An antibody Fv against PRTRC system protein C

The surface this antibody covers on PRTRC system protein C, from Chloroflexota, runs from a strand with accessible backbone, through an acidic loop, to a helix bearing both nonpolar and polar side chains. All structures and binding effects here are computed rather than measured, and they may be mistaken.

Target sequence: MTERTNDTQPRIFKTGSTTITEDESTSGLTAEQVRDVLKYQFPEVANATINTRTTHDGQEIIEFLPKPGRKG

Starting binder: VH: QVQLQESGPGLVKPSQTLSLTCSFSGFSISTPNQGYGWIRQPSGKGLEWLAYIDSDDDTEYNPSLKSRLTISKDTSKNQVSLKITSVTAADTAVYFCARIRLFIATYWGQGTLVTVSS VL: DIQMTQSTSSLSASVGDRVTITCRASQRIYNGVAWYQQKPGKAVKLLIYYNKYVFSGVPSRFSGSGSGTDYTLTISSLQQEDFATYFCQQLLSNPRTFGQGTKLEIK

Predicted structure:
Amino acid sequence: MTERTNDTQPRIFKTGSTTITEDESTSGLTAEQVRDVLKYQFPEVANATINTRTTHDGQEIIEFLPKPGRKG
Amino acid sequence: QVQLQESGPGLVKPSQTLSLTCSFSGFSISTPNQGYGWIRQPSGKGLEWLAYIDSDDDTEYNPSLKSRLTISKDTSKNQVSLKITSVTAADTAVYFCARIRLFIATYWGQGTLVTVSS
Amino acid sequence: DIQMTQSTSSLSASVGDRVTITCRASQRIYNGVAWYQQKPGKAVKLLIYYNKYVFSGVPSRFSGSGSGTDYTLTISSLQQEDFATYFCQQLLSNPRTFGQGTKLEIK
Repeated sequence: MTERTNDTQPRIFKTGSTTITEDESTSGLTAEQVRDVLKYQFPEVANATINTRTTHDGQEIIEFLPKPGRKG
Repeated sequence: QVQLQESGPGLVKPSQTLSLTCSFSGFSISTPNQGYGWIRQPSGKGLEWLAYIDSDDDTEYNPSLKSRLTISKDTSKNQVSLKITSVTAADTAVYFCARIRLFIATYWGQGTLVTVSS
Repeated sequence: DIQMTQSTSSLSASVGDRVTITCRASQRIYNGVAWYQQKPGKAVKLLIYYNKYVFSGVPSRFSGSGSGTDYTLTISSLQQEDFATYFCQQLLSNPRTFGQGTKLEIK
């Protein structure tokens, strides 16, 4: 490979047992903005804690962890 | 590139069943967490939400038309279909299919005109 | 059903104008509004979703604002390609109804 392009893999969003691959409706949004739009289909996301991690191959995963009291 | 193309009969006689098909290219309707819908527009009028089906085959229908509407998917053909039974002149419209995410219609077909006339 | 009312059926404006198009819901919709552009012979395009967010590929001159029952699409500096019909849609509940549309015409 001559250079690493700045091709972004679609982000992966996780809420409960649901895994959502990013498309144009979330592209360019911050994790907080993604939470804001996802809450209309997934109401449990509205007050979720946001956890961001990146896999070894550069895949960004954003987890929306509900706040069930103090254990999360 | 994601493309949607409606296919329909053009002309339908009253009391018959109108059948419409939306063919997808550049996208698989087996994709999880996606929805597909039908919207229509009578000539010179606004848009009317008709029906929705998601990747889990859960459906929603416009309640004013629910008894006459059926939405379905055929994943082997990569198609979404709409049937409207017992059509009248009031069903004359341009019919659009759309890919739906988060209840927004992110991509639309170009529409197909259906005329209900004797 | 939630009714969406676009009280203005057509507007005349000139290139460079700031244009606002309004939409009123029959009940609170909590920013659950989308805005679409329709031109004759072309696929309808999503512009704005959930009131605040501009869809991918849509020029930044398009923006949404409002709250409660009253929502506005703004075009900050009208371009030649913006002459079209604009629809709002409520996203809160089935059926996800549209406004009747506002046609934006050259003055």

Numbering is sequential along each chain and follows no antibody scheme. Binder residues are labelled heavy or light. On the target, the strand spans T18 to T21, the loop carries D23, E24 and S25, and the helix presents Q33, D36, V37, Y40 and Q41. Each variant is compared with the baseline, the best design so far.

With heavy R101→K in CDR-H3, the binder is predicted to hold the target far more loosely. Arginine lies against target D23, forms a salt bridge with it and hydrogen-bonds to the backbone of T21. Lysine keeps the charge but lacks the flat, branched guanidinium group, and this variant cannot be placed reliably on the target.

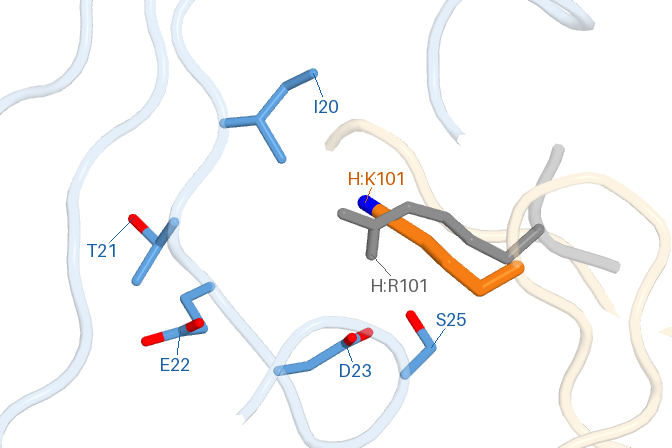
Heavy R101→K, with the old side chain in gray, the new one in orange, and target residues including T21 and D23 in blue. Each close-up shows one of several predicted models, with close polar atoms joined by dashes; the description keeps to bonds found in a majority of the models.

Light Y50→H in CDR-L2 makes predicted binding much worse. Tyrosine rests against target V37 and Y40, whereas the histidine variant has no dependable bound structure. A smaller, more polar ring probably suits this nonpolar patch poorly.

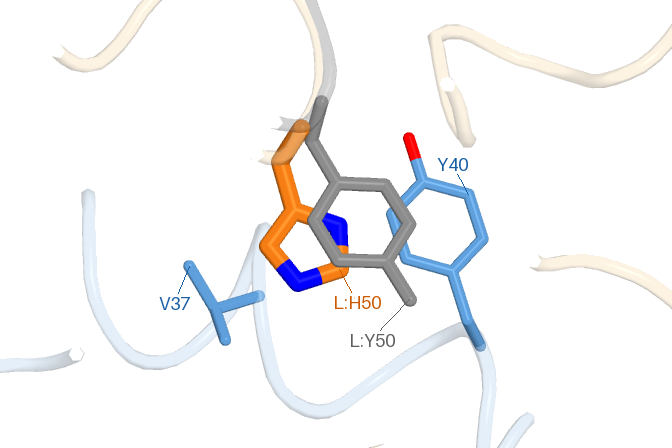
Light Y50→H with target V37 and Y40.

The binder carrying heavy R99→S in CDR-H3 is expected to underperform the baseline. Arginine forms salt bridges with target D23 and E24. The new arrangement is uncertain, but a short, neutral serine cannot supply that charge pairing.

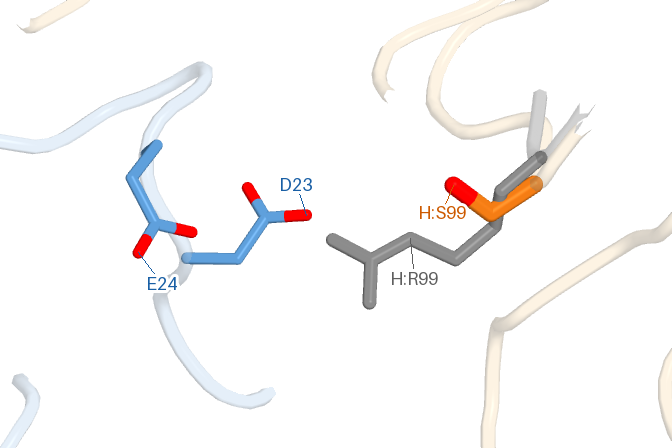
Heavy R99→S with target D23 and E24.

Once light Y30→D is made in CDR-L1, modelled binding is tighter, and this variant becomes the baseline. Both residues hydrogen-bond to target Y40 through their own backbone, while elsewhere light Y49 loses its packing against target V37. These contacts do not explain the gain.

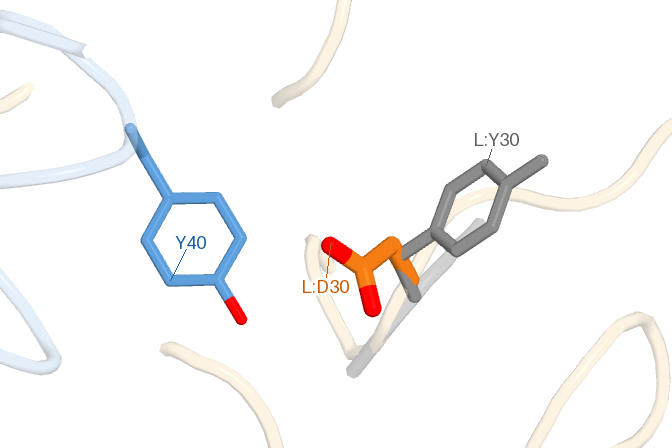
Light Y30→D with target Y40.

Heavy F103→L in CDR-H3 improves predicted binding and is carried forward. Both side chains sit against target Q41. Leucine stays nonpolar while shedding the rigid ring, so it may fit the helix surface more comfortably.

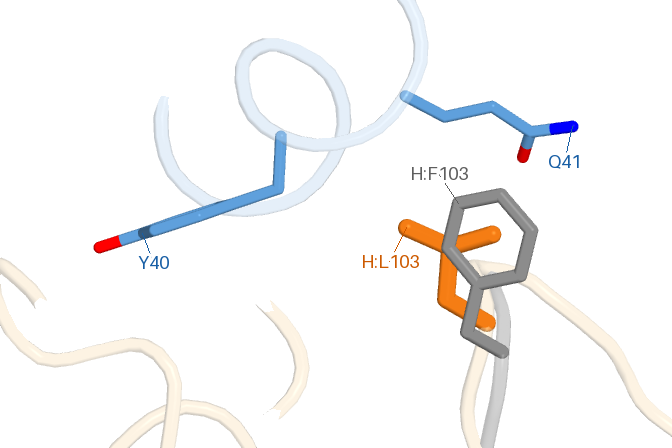
Heavy F103→L with target Y40 and Q41.

At the same position, heavy L103→N falls short of the baseline in computed binding. Leucine's packing against target Q41 gives way to a glancing contact with Y40. Asparagine is similar in size but polar, which suggests that nonpolar surface matters here.

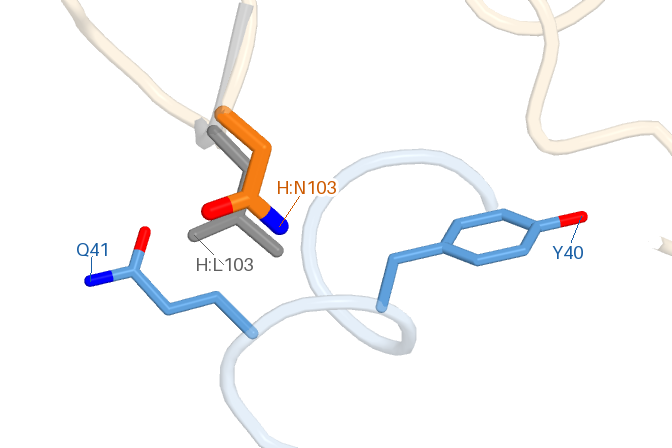
Heavy L103→N with target Y40 and Q41.

With light F55→S in CDR-L2, binding is predicted to be far weaker. Phenylalanine lies against target E24 and S25, while serine makes no lasting contact. It is probably too small to cover this part of the loop.

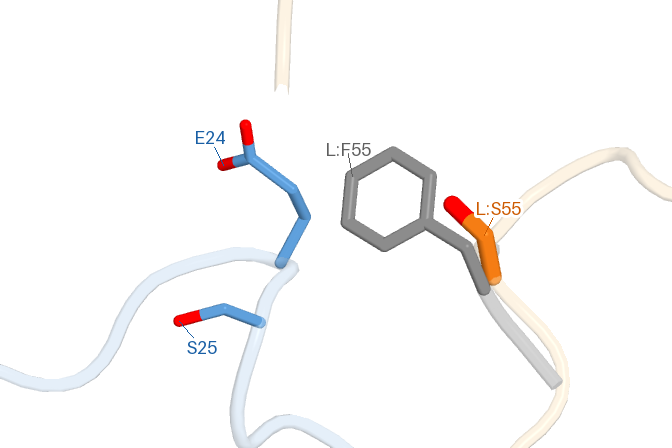
Light F55→S with target E24 and S25.

Heavy Y52→W in CDR-H2 makes little difference to predicted binding and is not kept. Tyrosine only grazes target Q41, and tryptophan finds no stable contact, so the larger ring appears to add nothing at this peripheral position.

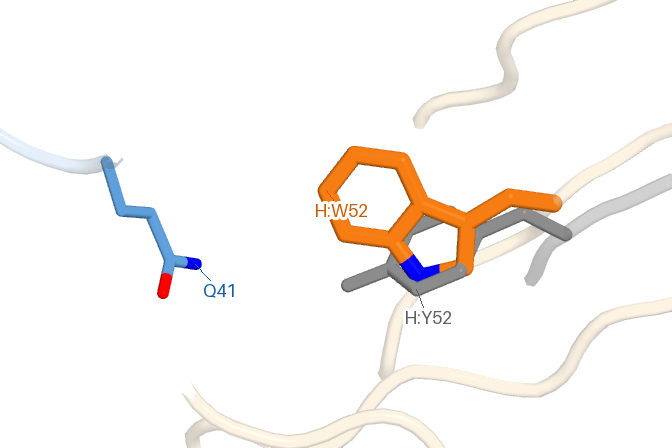
Heavy Y52→W with target Q41.

The binder carrying heavy N33→G in CDR-H1 roughly matches the baseline in modelled binding, so asparagine stays. Asparagine hydrogen-bonds to the backbone of target T19 and leans on I20, whereas glycine merely brushes them. The salt bridge between light K52 and target D36 also disappears. Contacts visible in a structure need not contribute much, perhaps because exposed polar groups do nearly as well with water.

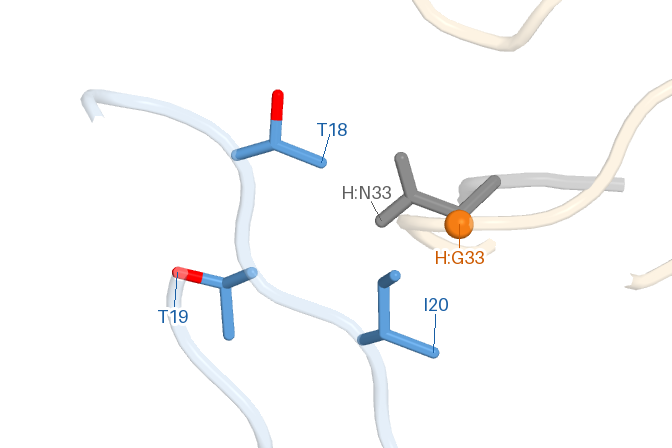
Heavy N33→G with target T18, T19 and I20.

Once light F55→R is introduced, the binder is expected to bind much more loosely. Arginine gains a salt bridge with target E24 but gives up the ring's packing against E24 and S25. Even beside an acidic loop, a complementary charge seems a poor substitute for that close fit.

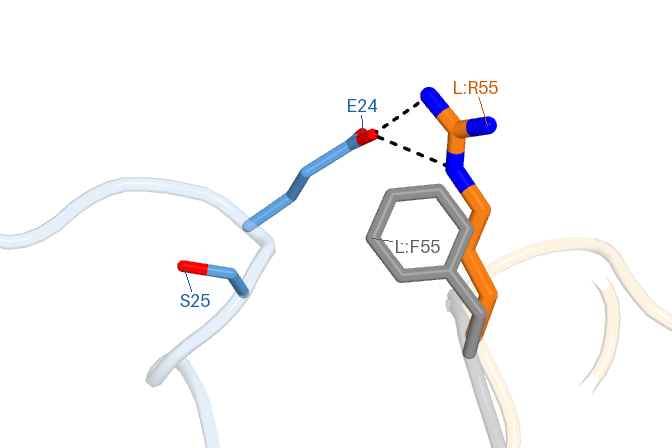
Light F55→R with target E24 and S25.

Light Y53→G in CDR-L2 makes computed binding far worse. Tyrosine nestles against target L29, Q33 and V37 and hydrogen-bonds to D36. Glycine has no side chain for either job and may also loosen the CDR. No trustworthy placement emerges for this variant.

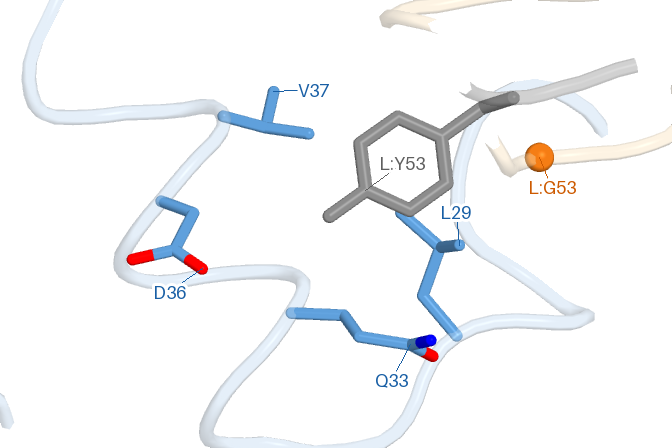
Light Y53→G with target L29, Q33, D36 and V37.

The binder with heavy Q34→Y in CDR-H1 is predicted to outperform the baseline, and it takes over that role. Glutamine hardly reaches target D23, whereas tyrosine hydrogen-bonds to it. The rigid ring plausibly holds its hydroxyl within reach of an aspartate already engaged by heavy R99 and R101.

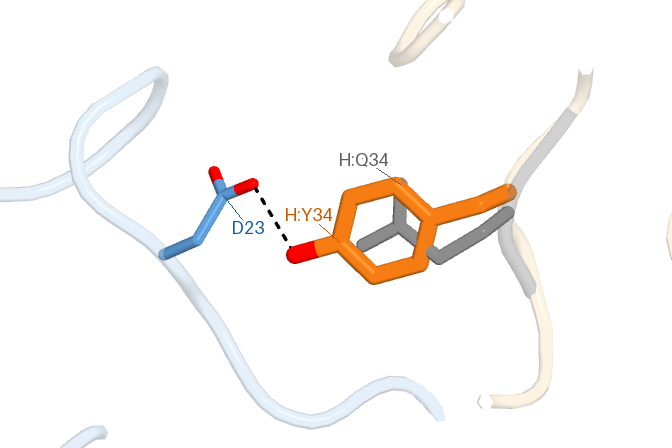
Heavy Q34→Y with target D23.

With light F55→E, modelled binding is far looser. Glutamate touches target S25 and hydrogen-bonds to it, but the ring's packing against E24 is gone. The disturbance spreads: heavy Y34 loses its hydrogen bond to target D23, heavy R99 its salt bridge to E24, and heavy R101 its packing against D23. Repulsion from the acidic loop may contribute, although the results with serine and arginine point to loss of the ring as the shared cause.

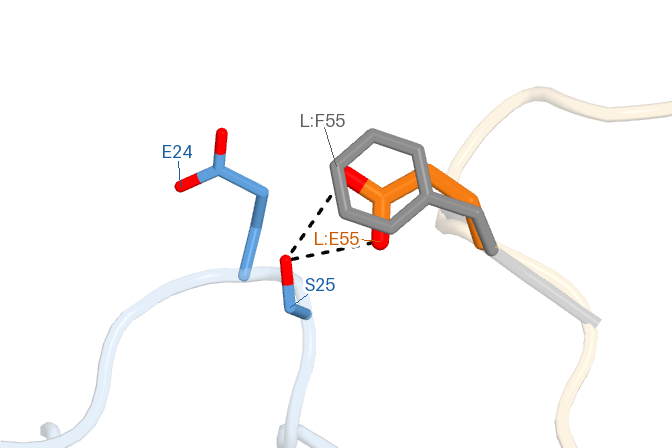
Light F55→E with target E24 and S25.

Heavy R101→K, now made on the updated baseline, worsens predicted binding. This time lysine is modelled in a salt bridge with target D23, but without arginine's packing there or its hydrogen bond to the T21 backbone. Positive charge apparently supplies only part of what this position needs.

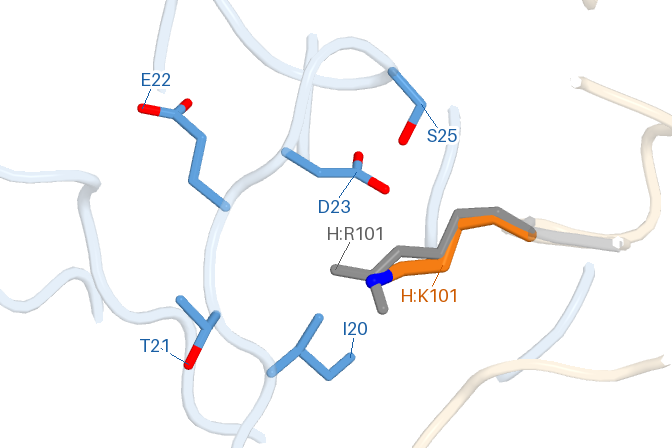
Heavy R101→K with target residues including T21 and D23.

The binder carrying heavy Y107→K in CDR-H3 is about level with the baseline in computed binding and is set aside. Tyrosine rests on target E24 and hydrogen-bonds to it, while lysine makes no persistent contact. Heavy R99 also loses its salt bridge to target D23. The contacts leave unexplained why these losses cost so little.

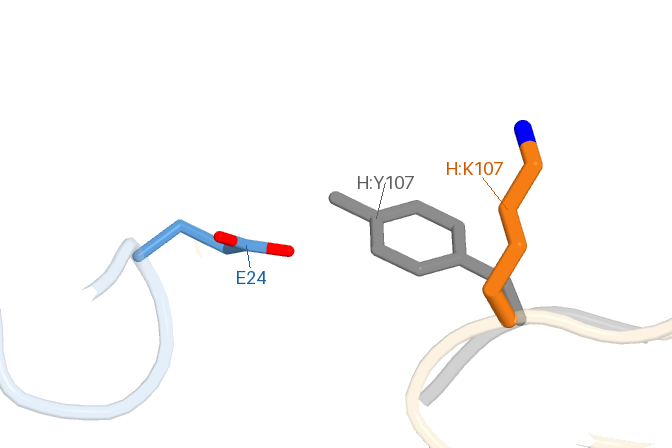
Heavy Y107→K with target E24.

Once heavy R101→L is in place, the predicted hold on the target is far weaker, and the bound arrangement becomes uncertain. Leucine's side chain can neither pair with the charge of target D23 nor donate a hydrogen bond to the T21 backbone. Taken with the lysine variants, this suggests that arginine's charge, shape and hydrogen bonding work together.

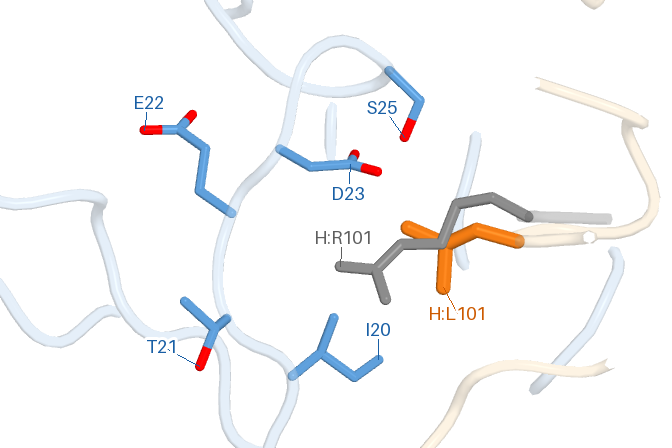
Heavy R101→L with target residues including T21 and D23.

Light Y50→F leaves expected binding about the same, and tyrosine is retained. Phenylalanine preserves the packing against target V37 and Y40. The hydroxyl therefore looks dispensable, while the histidine result argues for a largely nonpolar ring.

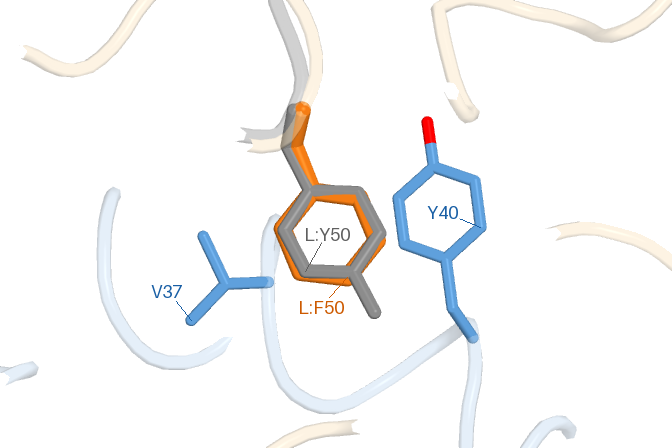
Light Y50→F with target V37 and Y40.

The binder carrying light Y49→F, in the framework beside CDR-L2, roughly equals the baseline in predicted binding and does not replace it. Tyrosine's hydrogen bond to the backbone of target S25 is exchanged for packing against L29 and V37. The loss and the gain may offset each other.

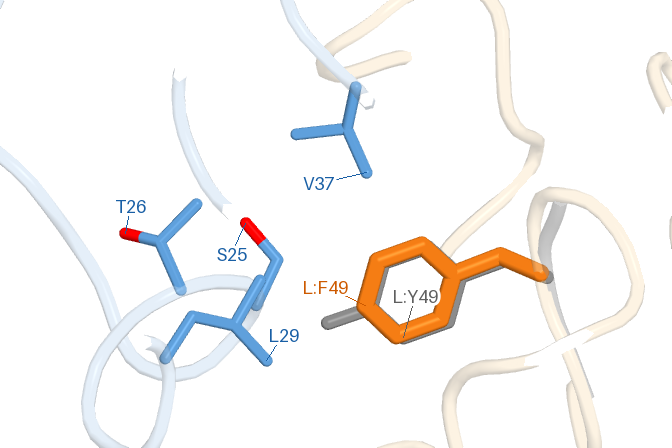
Light Y49→F with target S25, T26, L29 and V37.

The best design overall combines light Y30→D, heavy F103→L and heavy Q34→Y. It is predicted to bind far better than the start, and its interface is modelled with confidence.

Final binder: VH: QVQLQESGPGLVKPSQTLSLTCSFSGFSISTPNYGYGWIRQPSGKGLEWLAYIDSDDDTEYNPSLKSRLTISKDTSKNQVSLKITSVTAADTAVYFCARIRLLIATYWGQGTLVTVSS VL: DIQMTQSTSSLSASVGDRVTITCRASQRIDNGVAWYQQKPGKAVKLLIYYNKYVFSGVPSRFSGSGSGTDYTLTISSLQQEDFATYFCQQLLSNPRTFGQGTKLEIK

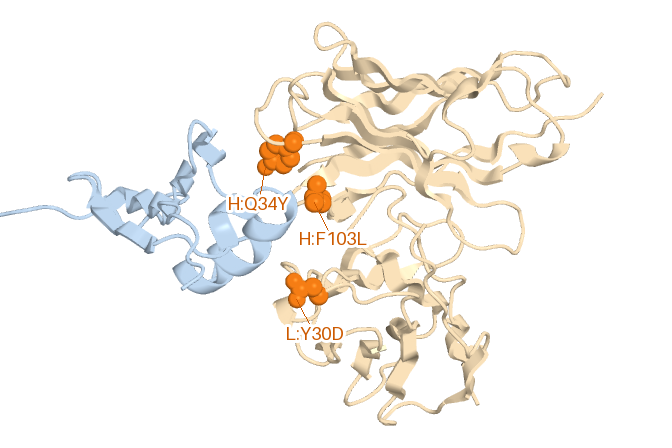
The whole final complex, with the target in pale blue, the binder in pale orange and the side chains that differ from the start as orange spheres.

At the target's acidic loop, the predictions favor arginines at heavy 99 and 101, the former pairing with target D23 and E24 and the latter with D23 and the backbone of T21. They also favor tyrosine at heavy 34 to hydrogen-bond to target D23, and phenylalanine at light 55 to cover target E24 and S25. Along the helix, they favor tyrosine at light 53, tyrosine or phenylalanine at light 50, and a compact nonpolar leucine at heavy 103, which in the final design lies against target Y40 and Q41. Aspartate is preferred to tyrosine at light 30, for reasons that remain unclear.

Heavy 33, 52 and 107 and light 49 tolerate the changes tried. The predictions argue against replacing the arginines at heavy 99 and 101, even with lysine at 101, against asparagine at heavy 103, and against trading the rings at light 50, 53 and 55 for smaller or more polar residues. At light 55, neither a positive nor a negative charge is predicted to make up for the lost packing.